Side-chain replacements in a minibinder against UPF0102 protein AKN88_09370

A helical tyrosine, lying beside a leucine-rich strand, marked the site addressed on the target, UPF0102 protein AKN88_09370 from Thiopseudomonas alkaliphila. All structures and binding effects described here were model predictions, not experimental findings.

Target sequence: MQPPNTRQLGQHYEVLAAQYLQRAGLALLQTNWSCRYGEIDLICGQDNLLIFVEVRFRRHHQWGGALESITALKQQKLTRSAQAFLQQHPHYQHLACRFDAVFISKMPDNSLDFNWIENAFGV

Starting 63-residue minibinder: METKEEMLEFMARELGVESAIRQIEFLLPYLKERLENGEPPNPKTGVDYEEAERLLKKFEARL

A model of the two together, with the target as the first chain:
Amino acid sequence: MQPPNTRQLGQHYEVLAAQYLQRAGLALLQTNWSCRYGEIDLICGQDNLLIFVEVRFRRHHQWGGALESITALKQQKLTRSAQAFLQQHPHYQHLACRFDAVFISKMPDNSLDFNWIENAFGV
Amino acid sequence: METKEEMLEFMARELGVESAIRQIEFLLPYLKERLENGEPPNPKTGVDYEEAERLLKKFEARL
């Protein structure tokens, strides 16, 4: 079996993040949603809230830089992509929207640490 | 890799049956839109509209 390439590794962590969020109670609507403005890793929801999630993997555990790793350009692309999603799904247009991040770090013992940051950036 | 049904059973056990019901209810309009648009089931989300309706009835019967 060959080791996964970078794209396959990213998709693996997105699956793990989706499982983590669902176990915490979120509904998982869609993964890897793409439009002409960009891509959204996970689209989730709970109650009256639609949640767009960016998934990041880090080899080293450090939470102090989490928000700084989502650039202004990426934030703009995520916002436009979320608007495009809502245009296609009128049933969800009345919900409040939130942008979250899930950072996954590999610990020295090969276990994974999940850091879910709600409201990782504002719109 | 867990199936959607297994994930919902976990939710029902750890967060309560009503929590699992609310998550299915949140999904139903989205899944109905996909069915009506002829979009294939998304294997990564693990459930289509018909399966979600079946699971909803299953969990509601536990109330």

That tyrosine, target Y92, met F26 and Y30 from helix 2 of the binder, which also covered the target strand at A27 and L29. Binder helix 1 rested against target Q19, Q22 and R23, and a binder loop reached target L28, Q30, T31 and N32. Each trial made replacements in the binder and was compared with the template, meaning the best design up to that point.

Trial 1. Binding was evaluated for F10Y/Q23M, which was predicted to hurt it severely. In the template, F10 of helix 1 lay against target R23, and Q23 of helix 2 against target L26 and A27. The replacements added a hydroxyl to the ring and removed a polar amide, but the variant could not be placed reliably, leaving their separate effects unknown.

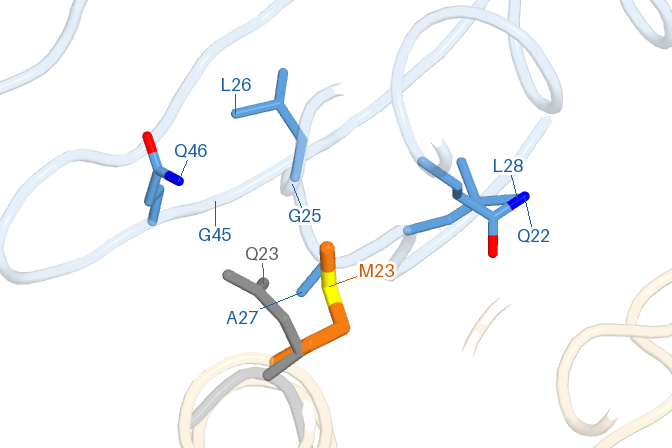
Q23M overlaid on the template pose, with the old side chain gray, the new one orange and target residues, including L26 and A27, blue. These views use one predicted model apiece and draw its polar contacts as dashes; the text goes by what most predictions agree on, which may be fewer bonds.

Trial 2. The L15M/F26M variant was expected to bind far less tightly than the template. Binder L15 in helix 1 had only grazed the target, whereas F26 sat in a largely hydrophobic pocket including target A27, L29, L50, Y92 and L95. No dependable complex emerged. Flexible methionine may have filled this pocket less well than a rigid ring.

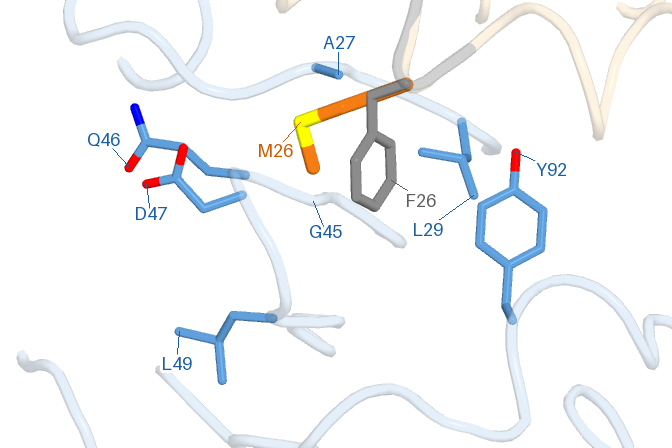
F26M on the template pose, near target A27, L29 and Y92.

Trial 3. In the presence of F26D/L27Y, modelled binding appeared greatly diminished. Aspartate would have brought a charge into the hydrophobic pocket, and tyrosine more bulk where binder L27 had touched target A27 and L29. Either could explain why the model found no convincing arrangement.

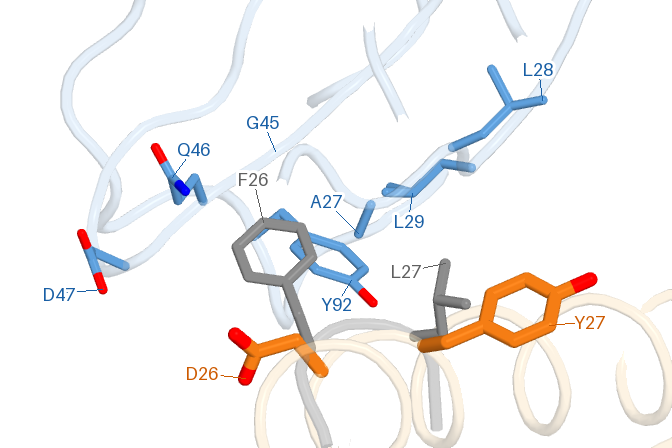
F26D/L27Y on the template pose, near target A27, L29 and Y92.

Trial 4. Predicted affinity following K4R/L15I decreased sharply relative to the template. In helix 1, K4 had hydrogen-bonded to target Q22, while the arginine bonded to the backbone of target L28. Binder position 15 stayed at the margin, near target R23 and G25. These modest changes did not account for so large a loss.

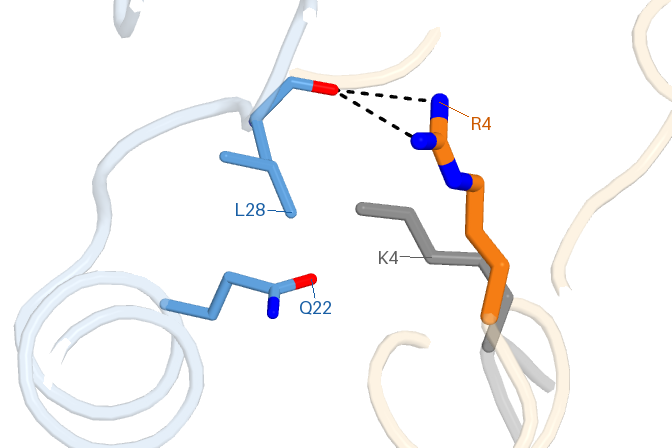
K4R with target Q22 and L28.

Trial 5. The computed consequence of F10R/F26L was much weaker binding. The binder adopted another pose, in which its new leucine lay against target A82, L86, C97 and F99, and its R10 had no stable partner. Charge repulsion from target R23, the former neighbour of F10, or poorer filling of the original pocket may have prompted the move.

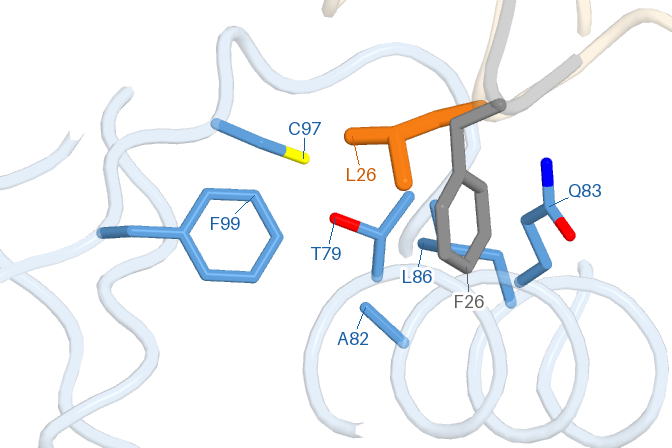
F26L near target A82, L86, C97 and F99, with the template overlaid on the new pose.

Trial 6. Evaluation of L15Y/L27R predicted severe harm to binding. A large ring replaced the peripheral leucine of helix 1, and a charged side chain replaced the leucine covering target A27 and L29. The binder's position was unresolved, although arginine seemed a poor match for that nonpolar patch.

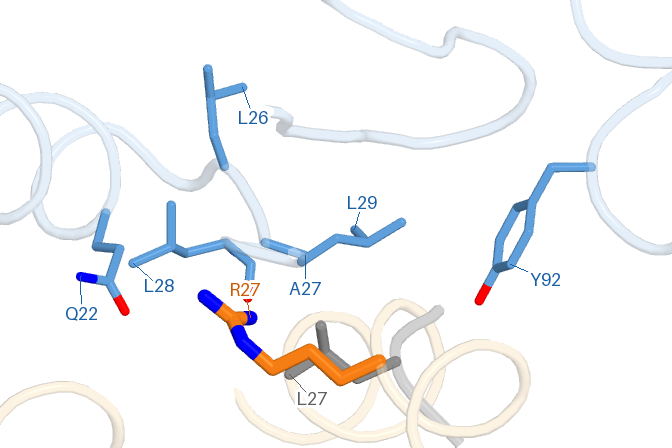
L27R on the template pose, near target A27, L28 and L29.

Trial 7. The F26L/E33D variant was predicted to bind far less tightly than the template. It lost the aromatic ring in the pocket and shortened the helix 2 carboxylate that had hydrogen-bonded to target H89. No reliable pose was obtained. Leucine at binder position 26 had now fared badly with two different partners, suggesting that hydrophobicity alone was insufficient there.

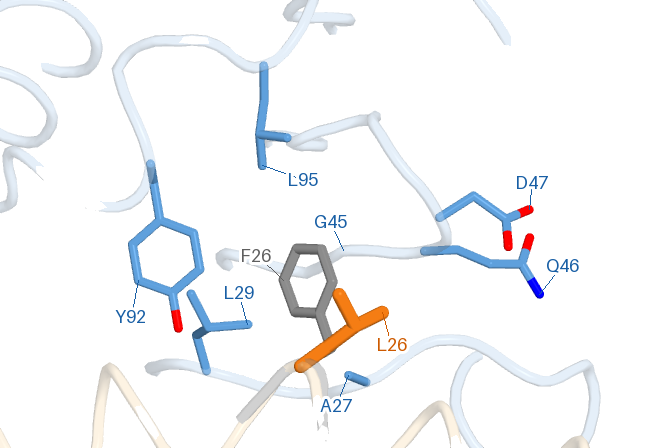
F26L on the template pose, near target L29, Y92 and L95.

Trial 8. With Q23D/Y30M present, computed binding appeared strongly diminished. Binder Y30 had nestled among target L29, F85, H89 and Y92 and hydrogen-bonded to target Q30. Methionine offered neither ring nor hydroxyl, while aspartate would have put a charge beside target L26 and A27. Both were plausible causes, but the complex was too uncertain to inspect.

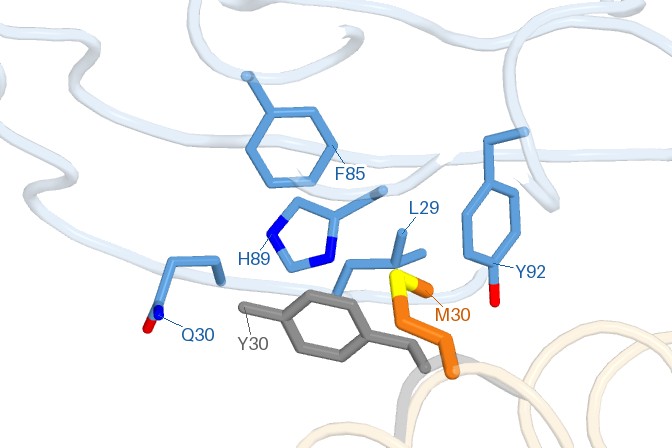
Y30M on the template pose, near target Q30, F85, H89 and Y92.

Trial 9. Following M11T/Q23V, modelled affinity fell far below that of the template. In helix 1, threonine lost the contact M11 had made with target G25. Valine gave up target L26 and A27 and merely brushed target L29, and binder M7 parted from target Q19. The short, branched side chains may have lacked the shape to keep both helices seated.

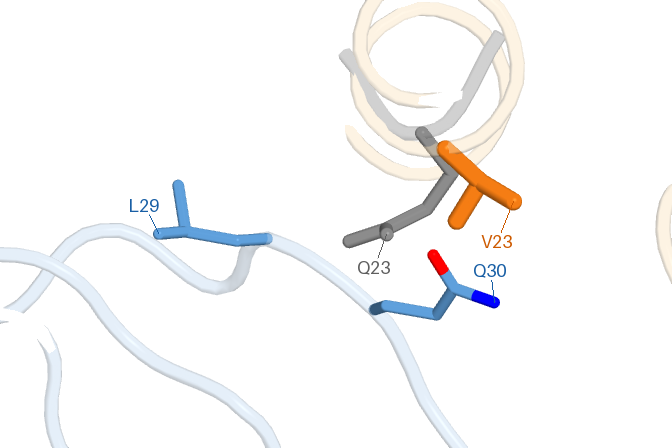
Q23V near target L29 and Q30, with the template overlaid on the new pose.

Trial 10. The predicted consequence of L15I/Q23K was greatly weakened binding. Binder I15 remained marginal, while K23 kept its predecessor's neighbours and hydrogen-bonded to the backbone of target G25. Polar contacts rearranged around target Q30 and T31, and binder F26 lost touch with target A27. The contacts offered no clear explanation, and L15I, shared with trial 4, may have contributed.

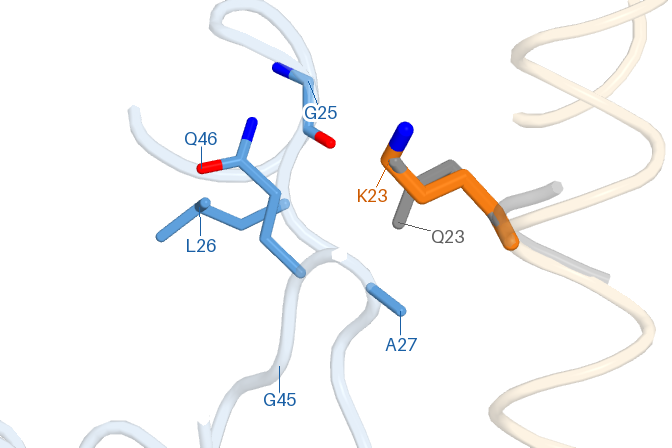
Q23K with target G25, L26 and A27.

Trial 11. Binding was evaluated for E33Q/N42D, which was predicted to help it. In helix 2, position 33 exchanged a hydrogen bond to target H89 for one to the backbone of target Q88. In the loop, N42 had bonded to target Q30, whereas D42 engaged both the backbone and side chain of target T31. A carboxylate can accept bonds from a backbone NH and a hydroxyl together, which may have secured the loop, although neither replacement was tested alone. This variant became the template.

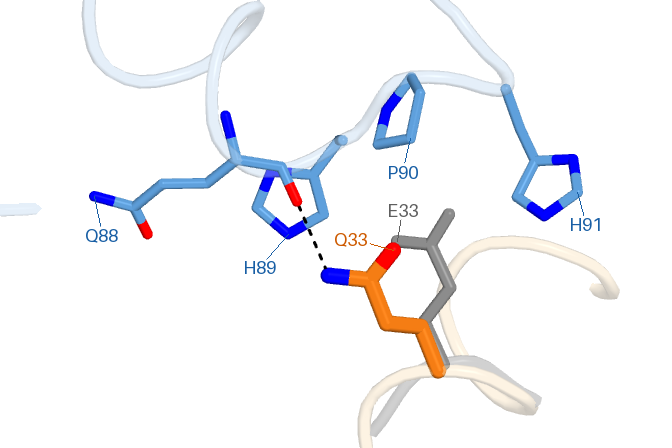
E33Q with target Q88, H89, P90 and H91.

Trial 12. The M11T/L27R variant was expected to bind far less tightly than the new template. It shortened a helix 1 contact residue and again directed a charge toward target A27 and L29. No trustworthy placement resulted. Both replacements had appeared in earlier losses, consistent with a need for nonpolar contact at one or both positions.

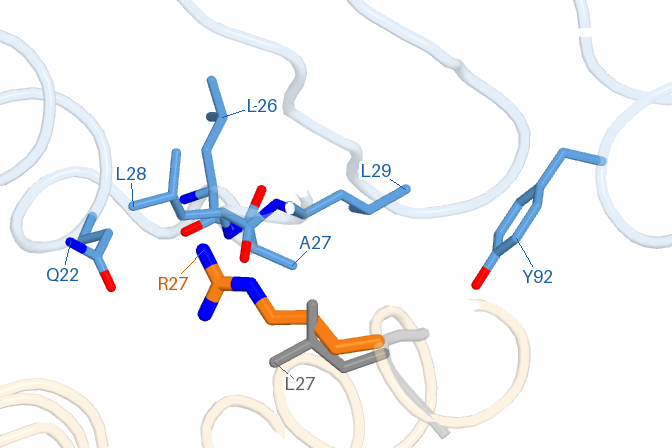
L27R on the template pose, near target A27, L29 and Y92.

Trial 13. In the presence of Q33H/K44A, predicted binding appeared essentially unaffected. Histidine leaned on target H89 in place of the bond to the backbone of target Q88. In the loop, alanine still touched target T31 but lost the lysine's contact with target V15 and hydrogen bond to target N32. Those interactions seemed dispensable, unless the two replacements offset each other. The template was retained.

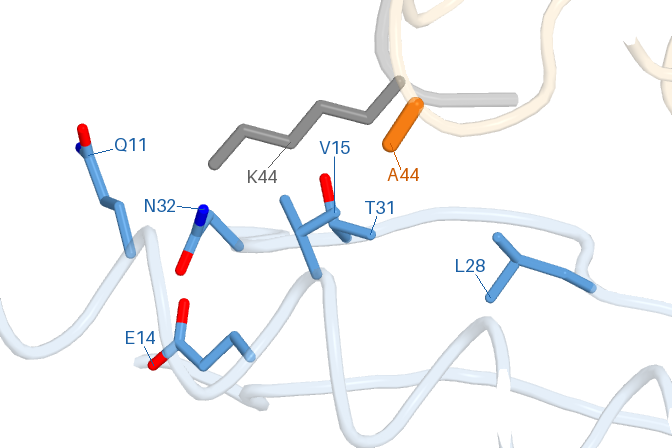
K44A with target V15, T31 and N32.

Trial 14. Computed affinity following Q23M/F26Y decreased steeply. In this template, binder Q23 hydrogen-bonded to the backbone of target L26, a role for which a methionine side chain is poorly suited. Tyrosine preserved the ring at binder position 26 but added a hydroxyl that the pocket may not have accommodated. Without a credible pose, the cause remained open.

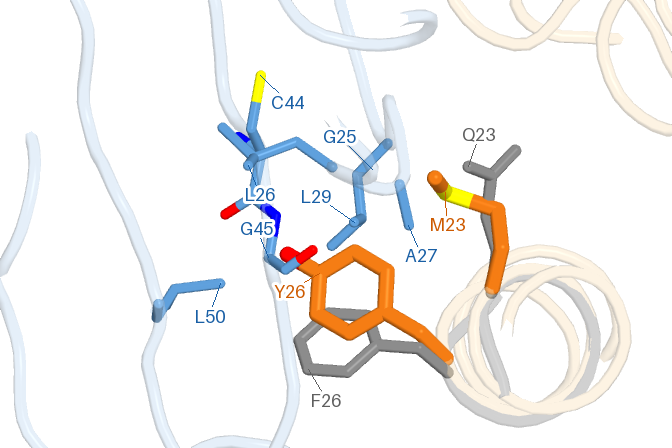
Q23M/F26Y on the template pose, near target L26, A27, L29 and L50.

Trial 15. The modelled consequence of Q23H/K44Y was much weaker binding. The binder sat differently, with H23 bonding to the backbone of target L28 rather than L26 and resting on target L29. Binder Y44 lost the lysine's contacts with target V15, T31 and N32 and only skimmed target Q88. One or both rings may have fitted the original arrangement poorly.

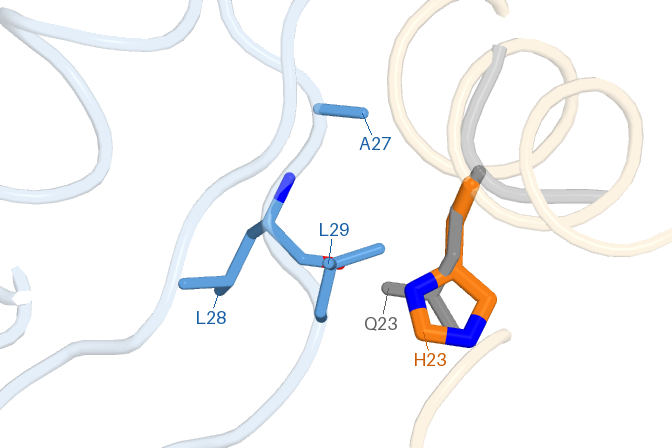
Q23H near target A27, L28 and L29, with the template overlaid on the new pose.

Trial 16. Evaluation of Q23Y/Q33R predicted a large loss of binding. Both helix 2 glutamines had hydrogen-bonded to the target backbone, at L26 and Q88 respectively. The variant had no well-defined pose. Tyrosine may have crowded the approach to the target strand, though a cost from the longer, charged arginine could not be excluded.

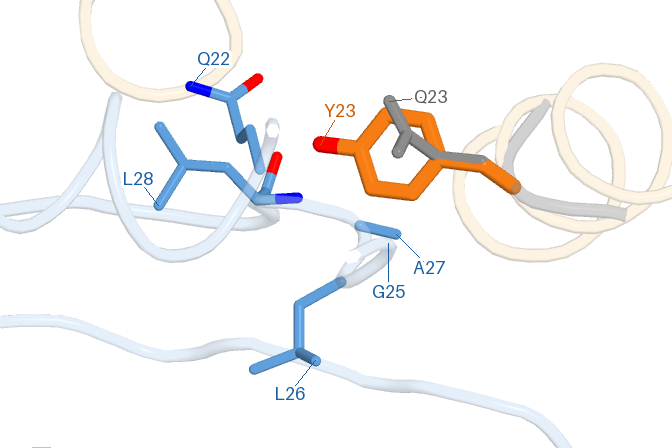
Q23Y on the template pose, near target G25, L26 and A27.

Trial 17. The K4F/Q23N variant was predicted to bind far more tightly than the template. Binder F4 lost the lysine's hydrogen bond to target Q22 and scarcely met that residue. N23 kept the bond to the backbone of target L26 and the contact with target A27, but no longer packed against the leucine. Binder M11 shifted from target G25 to Q22, and binder Y30 added packing against target Q30. The shorter amide may have let the helices settle better, but the contacts did not fully explain the gain or assign it to either replacement. Both were carried forward.

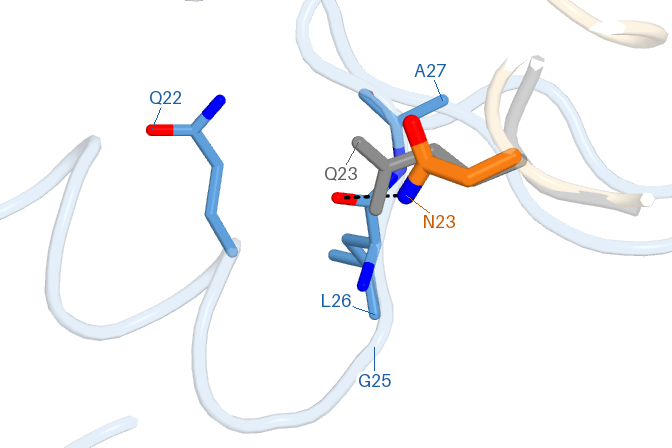
Q23N with target Q22, G25, L26 and A27.

Trial 18. With M1I/T45N present, modelled binding appeared about the same. The binder's first residue remained at the fringe of target Q19. In the loop, N45 preserved the threonine's contact with target L28 and added a hydrogen bond to its backbone, which perhaps only repaid the cost of displacing water. The template was kept.

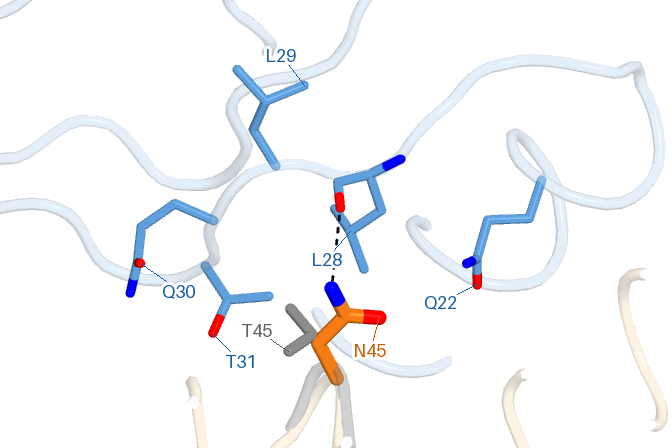
T45N with target L28, L29, Q30 and T31.

The best design overall came from trial 17. It carried K4F/Q23N/E33Q/N42D, had a confidently modelled interface and was predicted to bind far better than the starting binder.

Final sequence: METFEEMLEFMARELGVESAIRNIEFLLPYLKQRLENGEPPDPKTGVDYEEAERLLKKFEARL

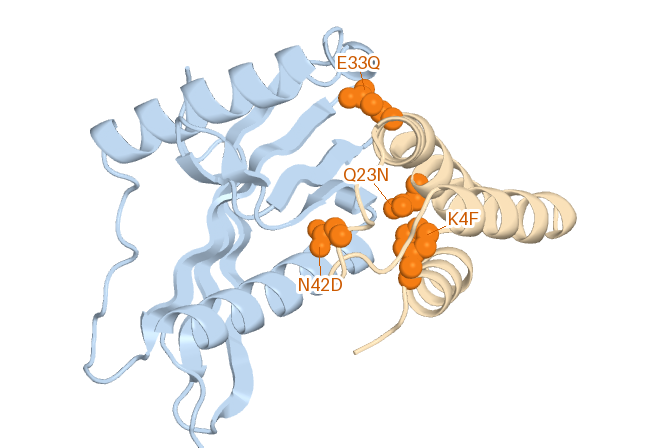
The whole final complex, with the target pale blue, the binder pale orange and side chains that differ from the start as orange spheres.

The predictions favored a hydrophobic centre on binder helix 2: phenylalanine at position 26 in the pocket beside target Y92, leucine at 27 over target A27 and L29, and tyrosine at 30 reaching target F85 and Q30. On helix 1, the nonpolar M7, F10 and M11 covered the target helix bearing Q22 and R23. Around this centre, the favored designs used polar side chains able to bond to the target backbone, namely N23 (introduced with F4) and Q33 together with D42. Binder positions 1, 33, 44 and 45 tolerated some variation.

The predictions disfavored every variant that replaced binder F10, M11, L15, F26, L27 or Y30, and every one with a residue other than glutamine or asparagine at position 23. Since all replacements came in pairs, these preferences were inferences. They argued for keeping a small amide at position 23 and for avoiding added charge or lost aromatic rings on the hydrophobic face.